Scientist: The target is the formate dehydrogenase F4B subunit from Rhizobiaceae: MSTAADIEAYFDLVAAHQRRDPALTPLQAGILSGADLGIATDTRTFARALGIAHALVLRELAALVERDVGIRIIRRDERTMRVFYAFNSDG

The starting antibody Fv, numbered sequentially along each chain, is: VH: QVQLQQSGPRLVRPSQTLSLTCAISGDSISSEESSWSWIRQSPSRGLEWLGRTFYSDFWENDYAVSVKSRITVNPDTSRNQFTLQLNSVTPEDTALYYCARQDSEDEPNAFDYWGQGTLVTVSS VL: QSALTQPASVSGSPGQSITISCTGTSSDIGKYDYLTWYQQHPDKAPKVLLYYVSKRASGVSSRFSGSKSGNTASLTISGLQAEDQADYHCSSLNGDSEWVFGGGTKLTVL

Predicted starting complex, target first:
Amino acid sequence: MSTAADIEAYFDLVAAHQRRDPALTPLQAGILSGADLGIATDTRTFARALGIAHALVLRELAALVERDVGIRIIRRDERTMRVFYAFNSDG
Amino acid sequence: QVQLQQSGPRLVRPSQTLSLTCAISGDSISSEESSWSWIRQSPSRGLEWLGRTFYSDFWENDYAVSVKSRITVNPDTSRNQFTLQLNSVTPEDTALYYCARQDSEDEPNAFDYWGQGTLVTVSS
Amino acid sequence: QSALTQPASVSGSPGQSITISCTGTSSDIGKYDYLTWYQQHPDKAPKVLLYYVSKRASGVSSRFSGSKSGNTASLTISGLQAEDQADYHCSSLNGDSEWVFGGGTKLTVL
């Protein structure tokens, strides 16, 4: 459930990720932040939480994975196209 | 055996909303093994996938970019049905409309069962 | 204009082999193996023939085979029979998570 405090924590973390790595898009930093906060670790849950298109999340995650920033793909569901991922924030 | 039975209007005026219904027997619309699509066919553009609905922890939709601003696909779990609404139709929406199932088990991403089709004409 | 390119028509005599091509891009056929072929007889809905490029659907004759090279997939029908006269469609997932189809190929058995 989203509260004002949860929303603030998310955007604070997005900003922190982008300060450490200015090449991250806001959505890429959002994917990392959502995983850090336990909000979402799959693409459909994340898309729903943000009210955005699933296809956009898939494209941004793919770009993020190519950058080797500590995100790892766990599995893919062919029917739903959900991609499950993990993020190691110390890497 | 899975069957998809279609209903809906056949003649629609430009700018109106097209509404079609697909009733499912032999499977559940809430199945986590399946997704439920609308596909149309016309001589000029062939087969076109329009969108789908499915359940996976949540009810979800995927829509083709070409119709995304005008389309809604809704499940009706109490009637084991799903609907197509396509707003602001033009003569270019004239087509034979099918509903279809996708199965995630043996034929993933293939449309294995189809409705009988509903001819829709958009004319002034 | 269809997203995948197929010949509009092909023809063959009983007993011959024919091949129907389906050409896309590196963003669809070239990227994914979710390539499906459908057979459609007049006034009927399409029916799955092959999926995953080359796997036959249940009950489909081994006369139907499929392959893919680069951005082009092929459906081969050997030992043509009169009942093979139909429209044939290919489909693929694309980079926008949509299913796209070829324009269809009308096969005439002479």
């Amino acid at each position: 459930m989203s509260t004002a405090a949860d929303i603030e924590a998310y955007f604070d973390l997005v900003a922190a990720h982008q300060r450490r790595d200015p090449a991250l898009t806001p959505l890429q930093a959002g994917i990392l932040s959502g995983a850090d906060l336990g909000i979402a670790t799959d693409t459909r849950t994340f898309a729903r939480a943000l009210g955005i298109a699933h296809a956009l999340v898939l494209r941004e995650l793919a770009a993020l994975v190519e950058r080797d920033v500590g995100i790892r793909i766990i599995r893919r569901d062919e029917r739903t196209m959900r991609v499950f991922y993990a993020f190691n924030s110390d890497g | 055996q899975v069957q998809l039975q279609q209903s809906g209007p056949r003649l629609v005026r430009p700018s109106q909303t097209l509404s079609l219904t697909c009733a499912i027997s032999g499977d559940s619309i809430s199945s986590e093994e399946s997704s439920w699509s609308w596909i149309r066919q016309s001589p000029s553009r062939g087969l076109e996938w329009l969108g789908r609905t499915f359940y996976s922890d949540f009810w979800e939709n995927d829509y083709a970019v070409s119709v995304k601003s005008r389309i809604t696909v809704n499940p009706d779990t109490s009637r084991n049905q799903f609907t197509l609404q396509l707003n602001s139709v033009t003569p270019e929406d004239t087509a034979l409309y099918y509903c279809a199932r996708q199965d995630s088990e043996d034929e993933p991403n293939a449309f294995d069962y189809w409705g009988q089709g509903t001819l829709v004409t958009v004319s002034s | 204009q269809s997203a995948l390119t197929q010949p509009a028509s092909v023809s063959g005599s009983p007993g011959q082999s024919i091949t129907i091509s389906c050409t896309g891009t590196s963003s669809d056929i070239g990227k994914y193996d979710y390539l499906t072929w459908y057979q459609q007889h007049p006034d009927k809905a399409p029916k799955v023939l092959l999926y995953y490029v080359s796997k036959r659907a249940s009950g489909v004759s081994s006369r139907f085979s499929g392959s893919k090279s680069g951005n082009t997939a092929s459906l081969t029908i050997s030992g043509l029979q009169a009942e093979d006269q139909a429209d044939y469609h290919c489909s693929s997932l694309n980079g926008d998570s949509e299913w796209v189809f070829g324009g269809g190929t009308k096969l005439t058995v002479l």

Colleague: Every structure and binding outcome here comes from a computed prediction of the interface, not a measurement.

Scientist: What does light-chain tyrosine 34 to leucine do?

Colleague: It is predicted to be neutral, so the parent stays. The CDR-L1 tyrosine rests against target Glu78, which leucine hardly reaches. Heavy-chain Asn109 and light-chain Tyr52 gain packing against that glutamate, perhaps compensating.

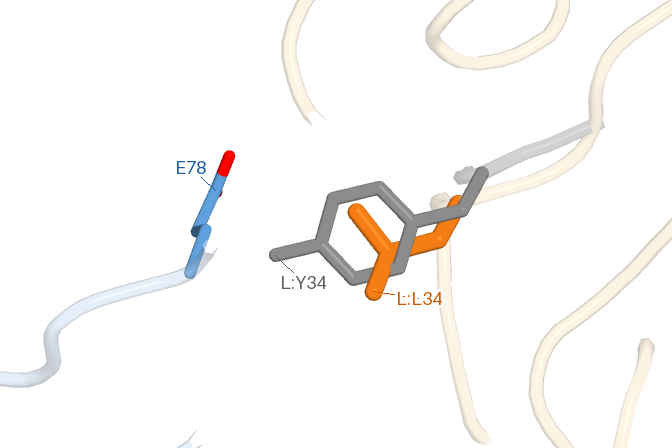
Light-chain tyrosine 34 to leucine beside target Glu78, with the old side chain gray, the new orange and the target blue. Each close-up shows one of several predicted models, with close polar atoms joined by dashes; the description keeps to bonds found in a majority of the models.

Scientist: And heavy-chain glutamate 33 to lysine?

Colleague: This is expected to enhance affinity, and the variant becomes the parent. Either CDR-H1 residue only grazes target Arg79, so direct contacts don't explain the gain.

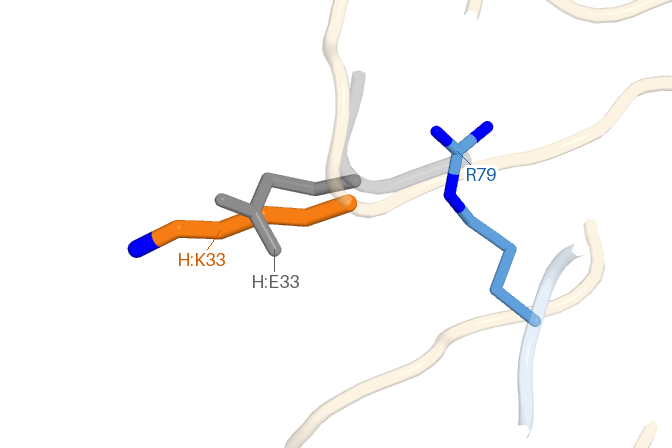
Heavy-chain glutamate 33 to lysine, with target Arg79.

Scientist: What about heavy-chain arginine 52 to tyrosine?

Colleague: The substitution is predicted to be severely damaging. In CDR-H2, Arg52 hydrogen-bonds to the backbone of target Arg79, despite lying near the like-charged target Arg44. Losing that bond may be the cost, but the tyrosine cannot be placed reliably.

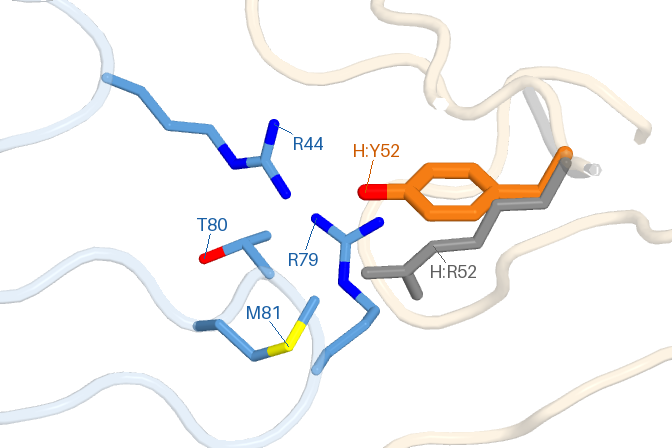
Heavy-chain arginine 52 to tyrosine, overlaid on the parent's pose, with target Arg44, Arg79, Thr80 and Met81.

Scientist: How does light-chain glycine 95 to serine fare?

Colleague: It is predicted to be tolerated, leaving the parent unchanged. The CDR-L3 glycine skims target Arg59, and serine's small side chain adds only a marginal contact with target Ala55.

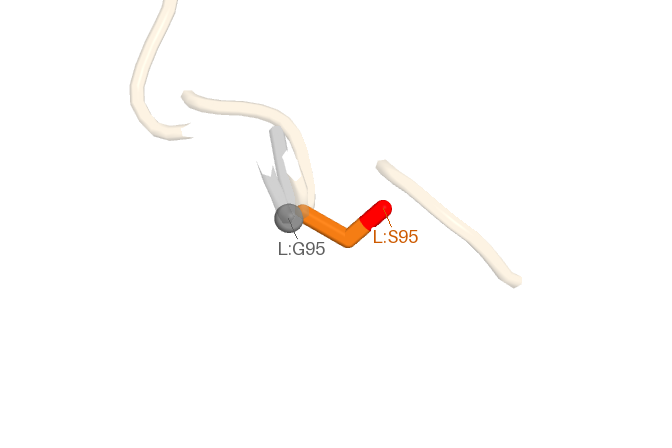
Light-chain glycine 95 to serine, with no target residue close enough to draw.

Scientist: And light-chain serine 97 to glutamate?

Colleague: By the model, this variant is far more likely to bind, and it becomes the parent. The CDR-L3 serine lies against target Met81. Glutamate instead forms a salt bridge with target Arg44, hydrogen-bonds to target His54, and packs against that histidine and neighboring Ala55. Its reach and negative charge probably suit this helical patch. Elsewhere, heavy-chain Asp57 gains packing with target Arg82, as do light-chain Tyr32 and Tyr34 with target Met81.

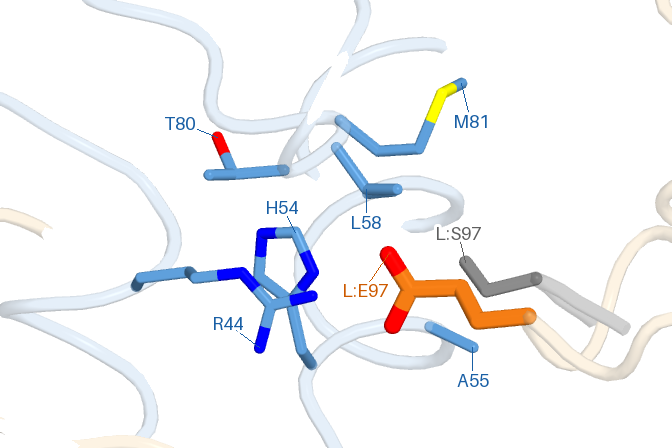
Light-chain serine 97 to glutamate, with target Arg44, His54, Ala55 and Met81.

Scientist: What about light-chain glutamate 97 to histidine?

Colleague: That is expected to reduce affinity sharply, so glutamate stays. Histidine settles against target Leu58 and Met81, giving up the salt bridge and hydrogen bond. Heavy-chain contacts with target Arg82 and Glu78 are also lost. Packing alone apparently cannot replace the carboxylate.

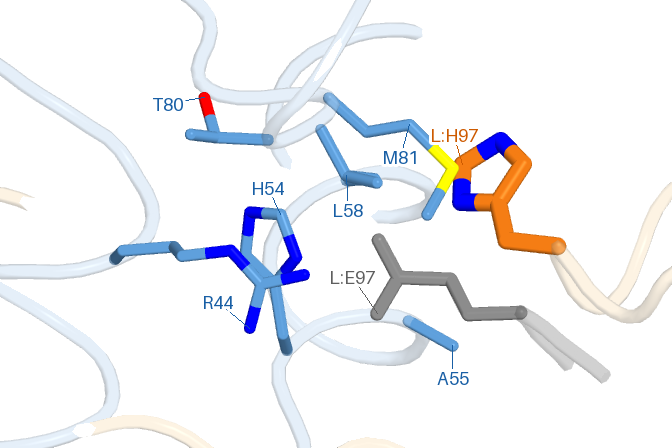
Light-chain glutamate 97 to histidine, with target Arg44, His54, Leu58 and Met81.

Scientist: What happens with heavy-chain serine 35 to threonine?

Colleague: The prediction is neutral, and serine remains. Threonine's extra methyl group turns a glancing CDR-H1 contact with target Arg79 into packing, without evident benefit.

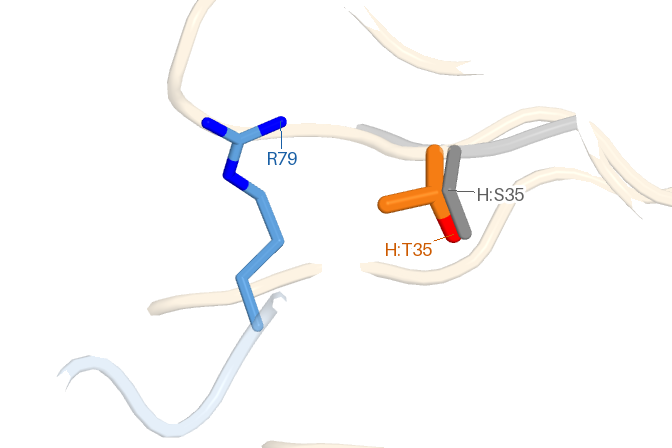
Heavy-chain serine 35 to threonine, with target Arg79.

Scientist: And heavy-chain asparagine 109 to arginine?

Colleague: It is predicted to be deleterious and is dropped. The CDR-H3 asparagine hydrogen-bonds to the backbone of target Glu78. Arginine keeps that bond, adds one to the backbone of target Arg79, and presses against target Glu78 and Met81. Fitting a long, positive side chain near Arg79 may cost more than those contacts return.

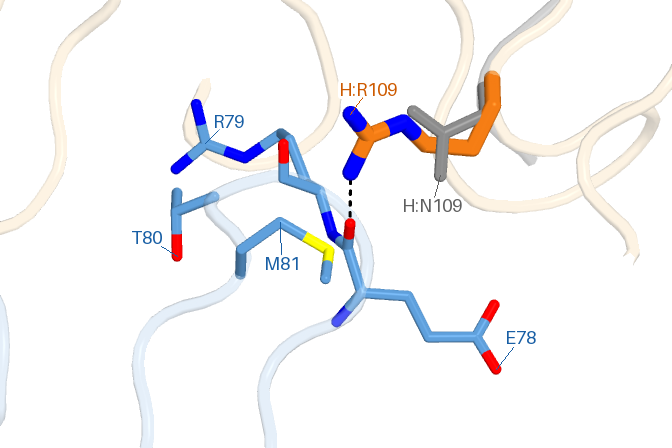
Heavy-chain asparagine 109 to arginine, with target Glu78, Arg79, Thr80 and Met81.

Scientist: How about heavy-chain phenylalanine 58 to glutamate?

Colleague: Affinity is expected to stay about the same, so phenylalanine is retained. Its ring, in CDR-H2, lies against target Arg44 and Arg48. Glutamate packs only against Arg48 but adds a salt bridge to it, while heavy-chain Asp57 loses its packing with target Arg82. The gains and losses plausibly cancel.

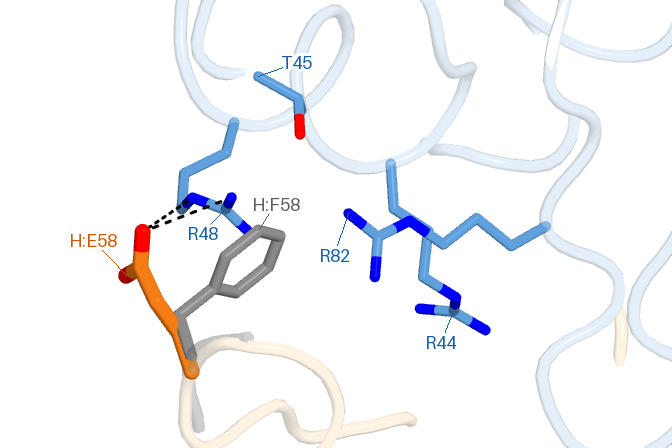
Heavy-chain phenylalanine 58 to glutamate, with target Arg44, Thr45, Arg48 and Arg82.

Scientist: What does heavy-chain glutamate 32 to aspartate do?

Colleague: It is predicted to be tolerated, and the parent stands. This CDR-H1 position hydrogen-bonds to target Arg79 through its own backbone, which may explain why side-chain length matters little. Heavy-chain Asp57 loses packing and heavy-chain Asn109 its hydrogen bond, at no apparent cost.

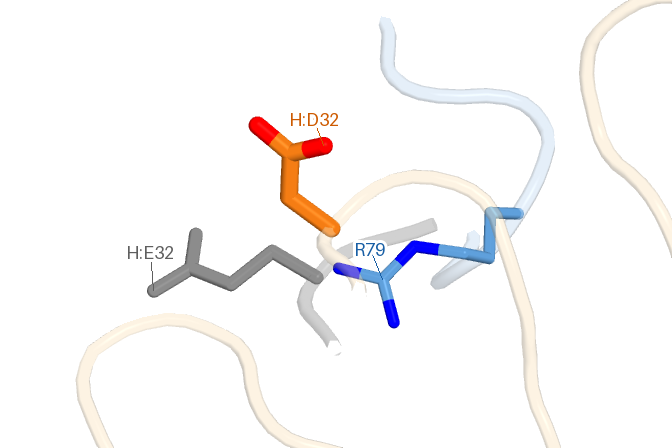
Heavy-chain glutamate 32 to aspartate, with target Arg79.

Scientist: And heavy-chain glutamate 60 to aspartate?

Colleague: This substitution is predicted to be advantageous and is carried forward. Both acids form a salt bridge from CDR-H2 to target Arg44, though aspartate gives up glutamate's packing there. The shorter side chain may hold the bridge with less loss of flexibility, but the contacts alone don't establish why.

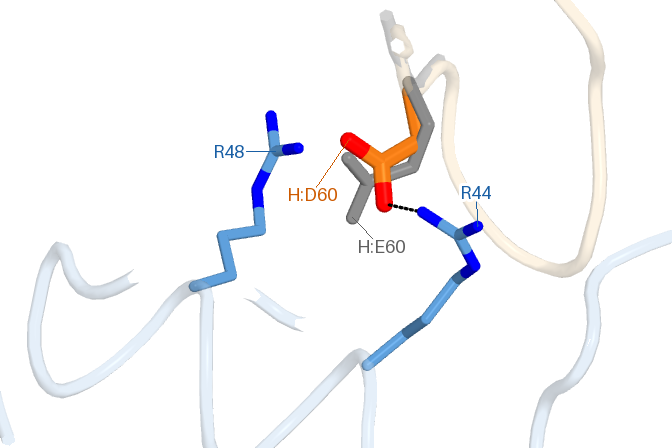
Heavy-chain glutamate 60 to aspartate, with target Arg44 and Arg48.

Scientist: What about heavy-chain asparagine 109 to histidine?

Colleague: By the model, it is about as likely to bind as the parent, which stays. Histidine preserves the bond to the backbone of target Glu78 and adds packing with target Glu78 and Met81. As with arginine, extra contacts bring no gain, though the smaller, mostly uncharged histidine seems easier to accommodate.

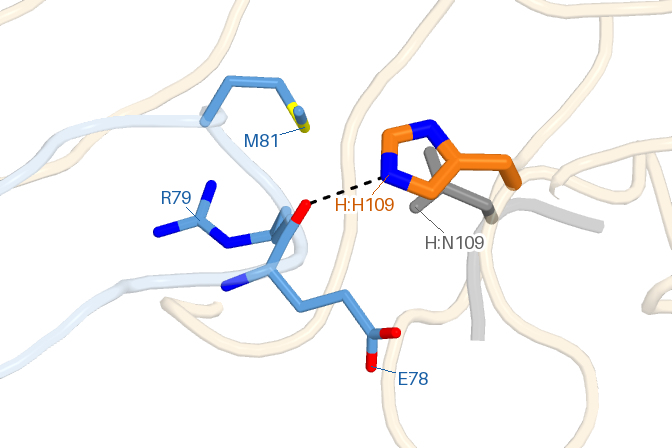
Heavy-chain asparagine 109 to histidine, with target Glu78, Arg79 and Met81.

Scientist: How does heavy-chain tyrosine 55 to tryptophan fare?

Colleague: A neutral effect is predicted, so tyrosine remains. Both CDR-H2 residues hydrogen-bond to target Arg79 through their backbone, so the choice of ring probably matters little.

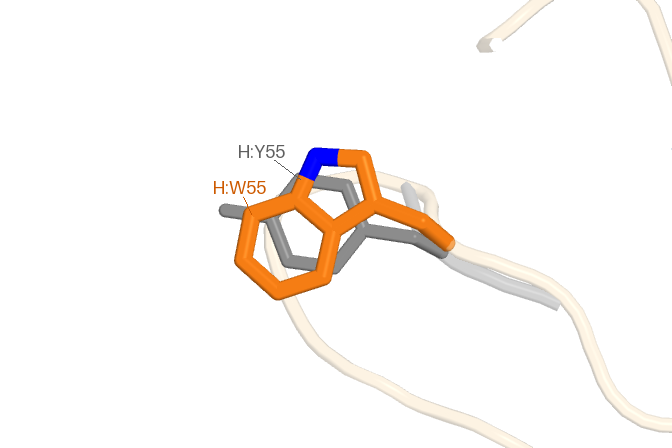
Heavy-chain tyrosine 55 to tryptophan, with no target residue close enough to draw.

Scientist: And heavy-chain lysine 33 to tryptophan?

Colleague: The model makes this variant far less likely to bind, and lysine stays. Tryptophan, like lysine, scarcely meets target Arg79, so the contacts leave this large effect unexplained.

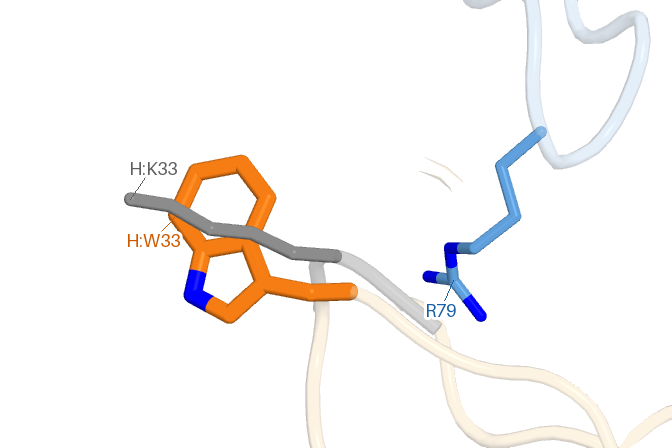
Heavy-chain lysine 33 to tryptophan, with target Arg79.

Scientist: What does light-chain tyrosine 34 to leucine do in the current parent?

Colleague: Again it is predicted to be neutral and is not kept. Tyrosine now touches target Glu78 and Met81, whereas leucine retains only Glu78. Light-chain Tyr52 gains packing against that glutamate, possibly offsetting the loss.

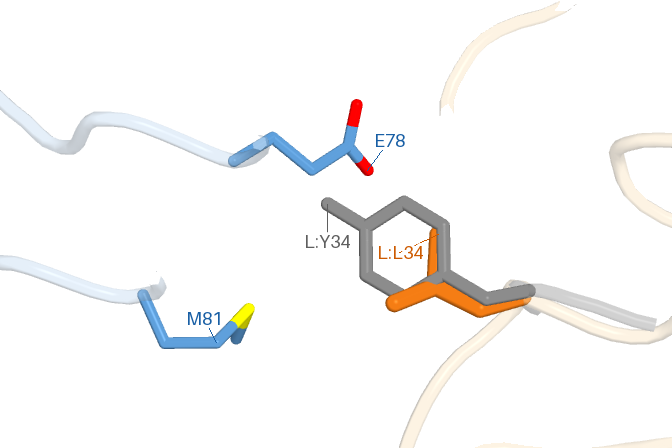
Light-chain tyrosine 34 to leucine, with target Glu78 and Met81.

Scientist: Which design ranks best overall?

Colleague: The one combining heavy-chain Lys33 and Asp60 with light-chain Glu97: VH: QVQLQQSGPRLVRPSQTLSLTCAISGDSISSEKSSWSWIRQSPSRGLEWLGRTFYSDFWDNDYAVSVKSRITVNPDTSRNQFTLQLNSVTPEDTALYYCARQDSEDEPNAFDYWGQGTLVTVSS VL: QSALTQPASVSGSPGQSITISCTGTSSDIGKYDYLTWYQQHPDKAPKVLLYYVSKRASGVSSRFSGSKSGNTASLTISGLQAEDQADYHCSSLNGDEEWVFGGGTKLTVL

By the model, it is far more likely to bind than the starting design, with moderate confidence in the predicted interface.

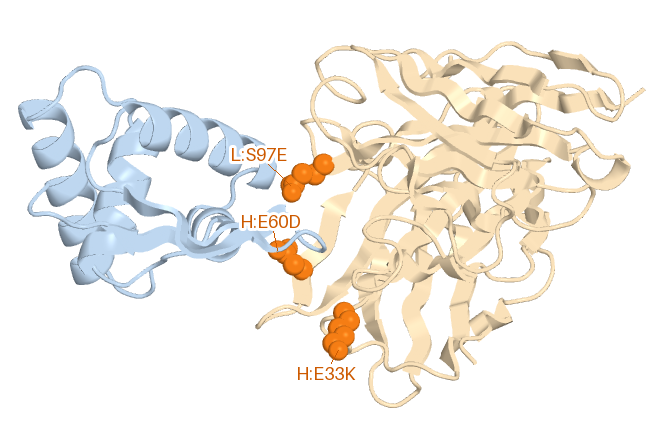
The whole final complex, with the target pale blue, the binder pale orange and side chains differing from the start as orange spheres.

Scientist: What does this target want from a binder?

Colleague: The predictions favor well-placed acids facing its arginines. Target Arg44 pairs with light-chain Glu97 and heavy-chain Asp60 and Asp62, target Arg82 with heavy-chain Asp57, and target Arg59 with light-chain Asp96. Among the residues compared, glutamate suits light-chain 97 and the shorter aspartate suits heavy-chain 60, while heavy-chain 58 accepts either phenylalanine or glutamate.

The target loop around Arg79 is held by hydrogen bonds from the heavy-chain backbone at 32, 34 and 55 and from heavy-chain Arg52, while light-chain Tyr32, Tyr34 and Leu93 cover target Met81. Lysine is favored at heavy-chain 33, for unclear reasons.

The predictions argue against histidine at light-chain 97 and, in the heavy chain, tyrosine at 52, tryptophan at 33 and arginine at 109. They favor a well-placed carboxylate over simply adding packing.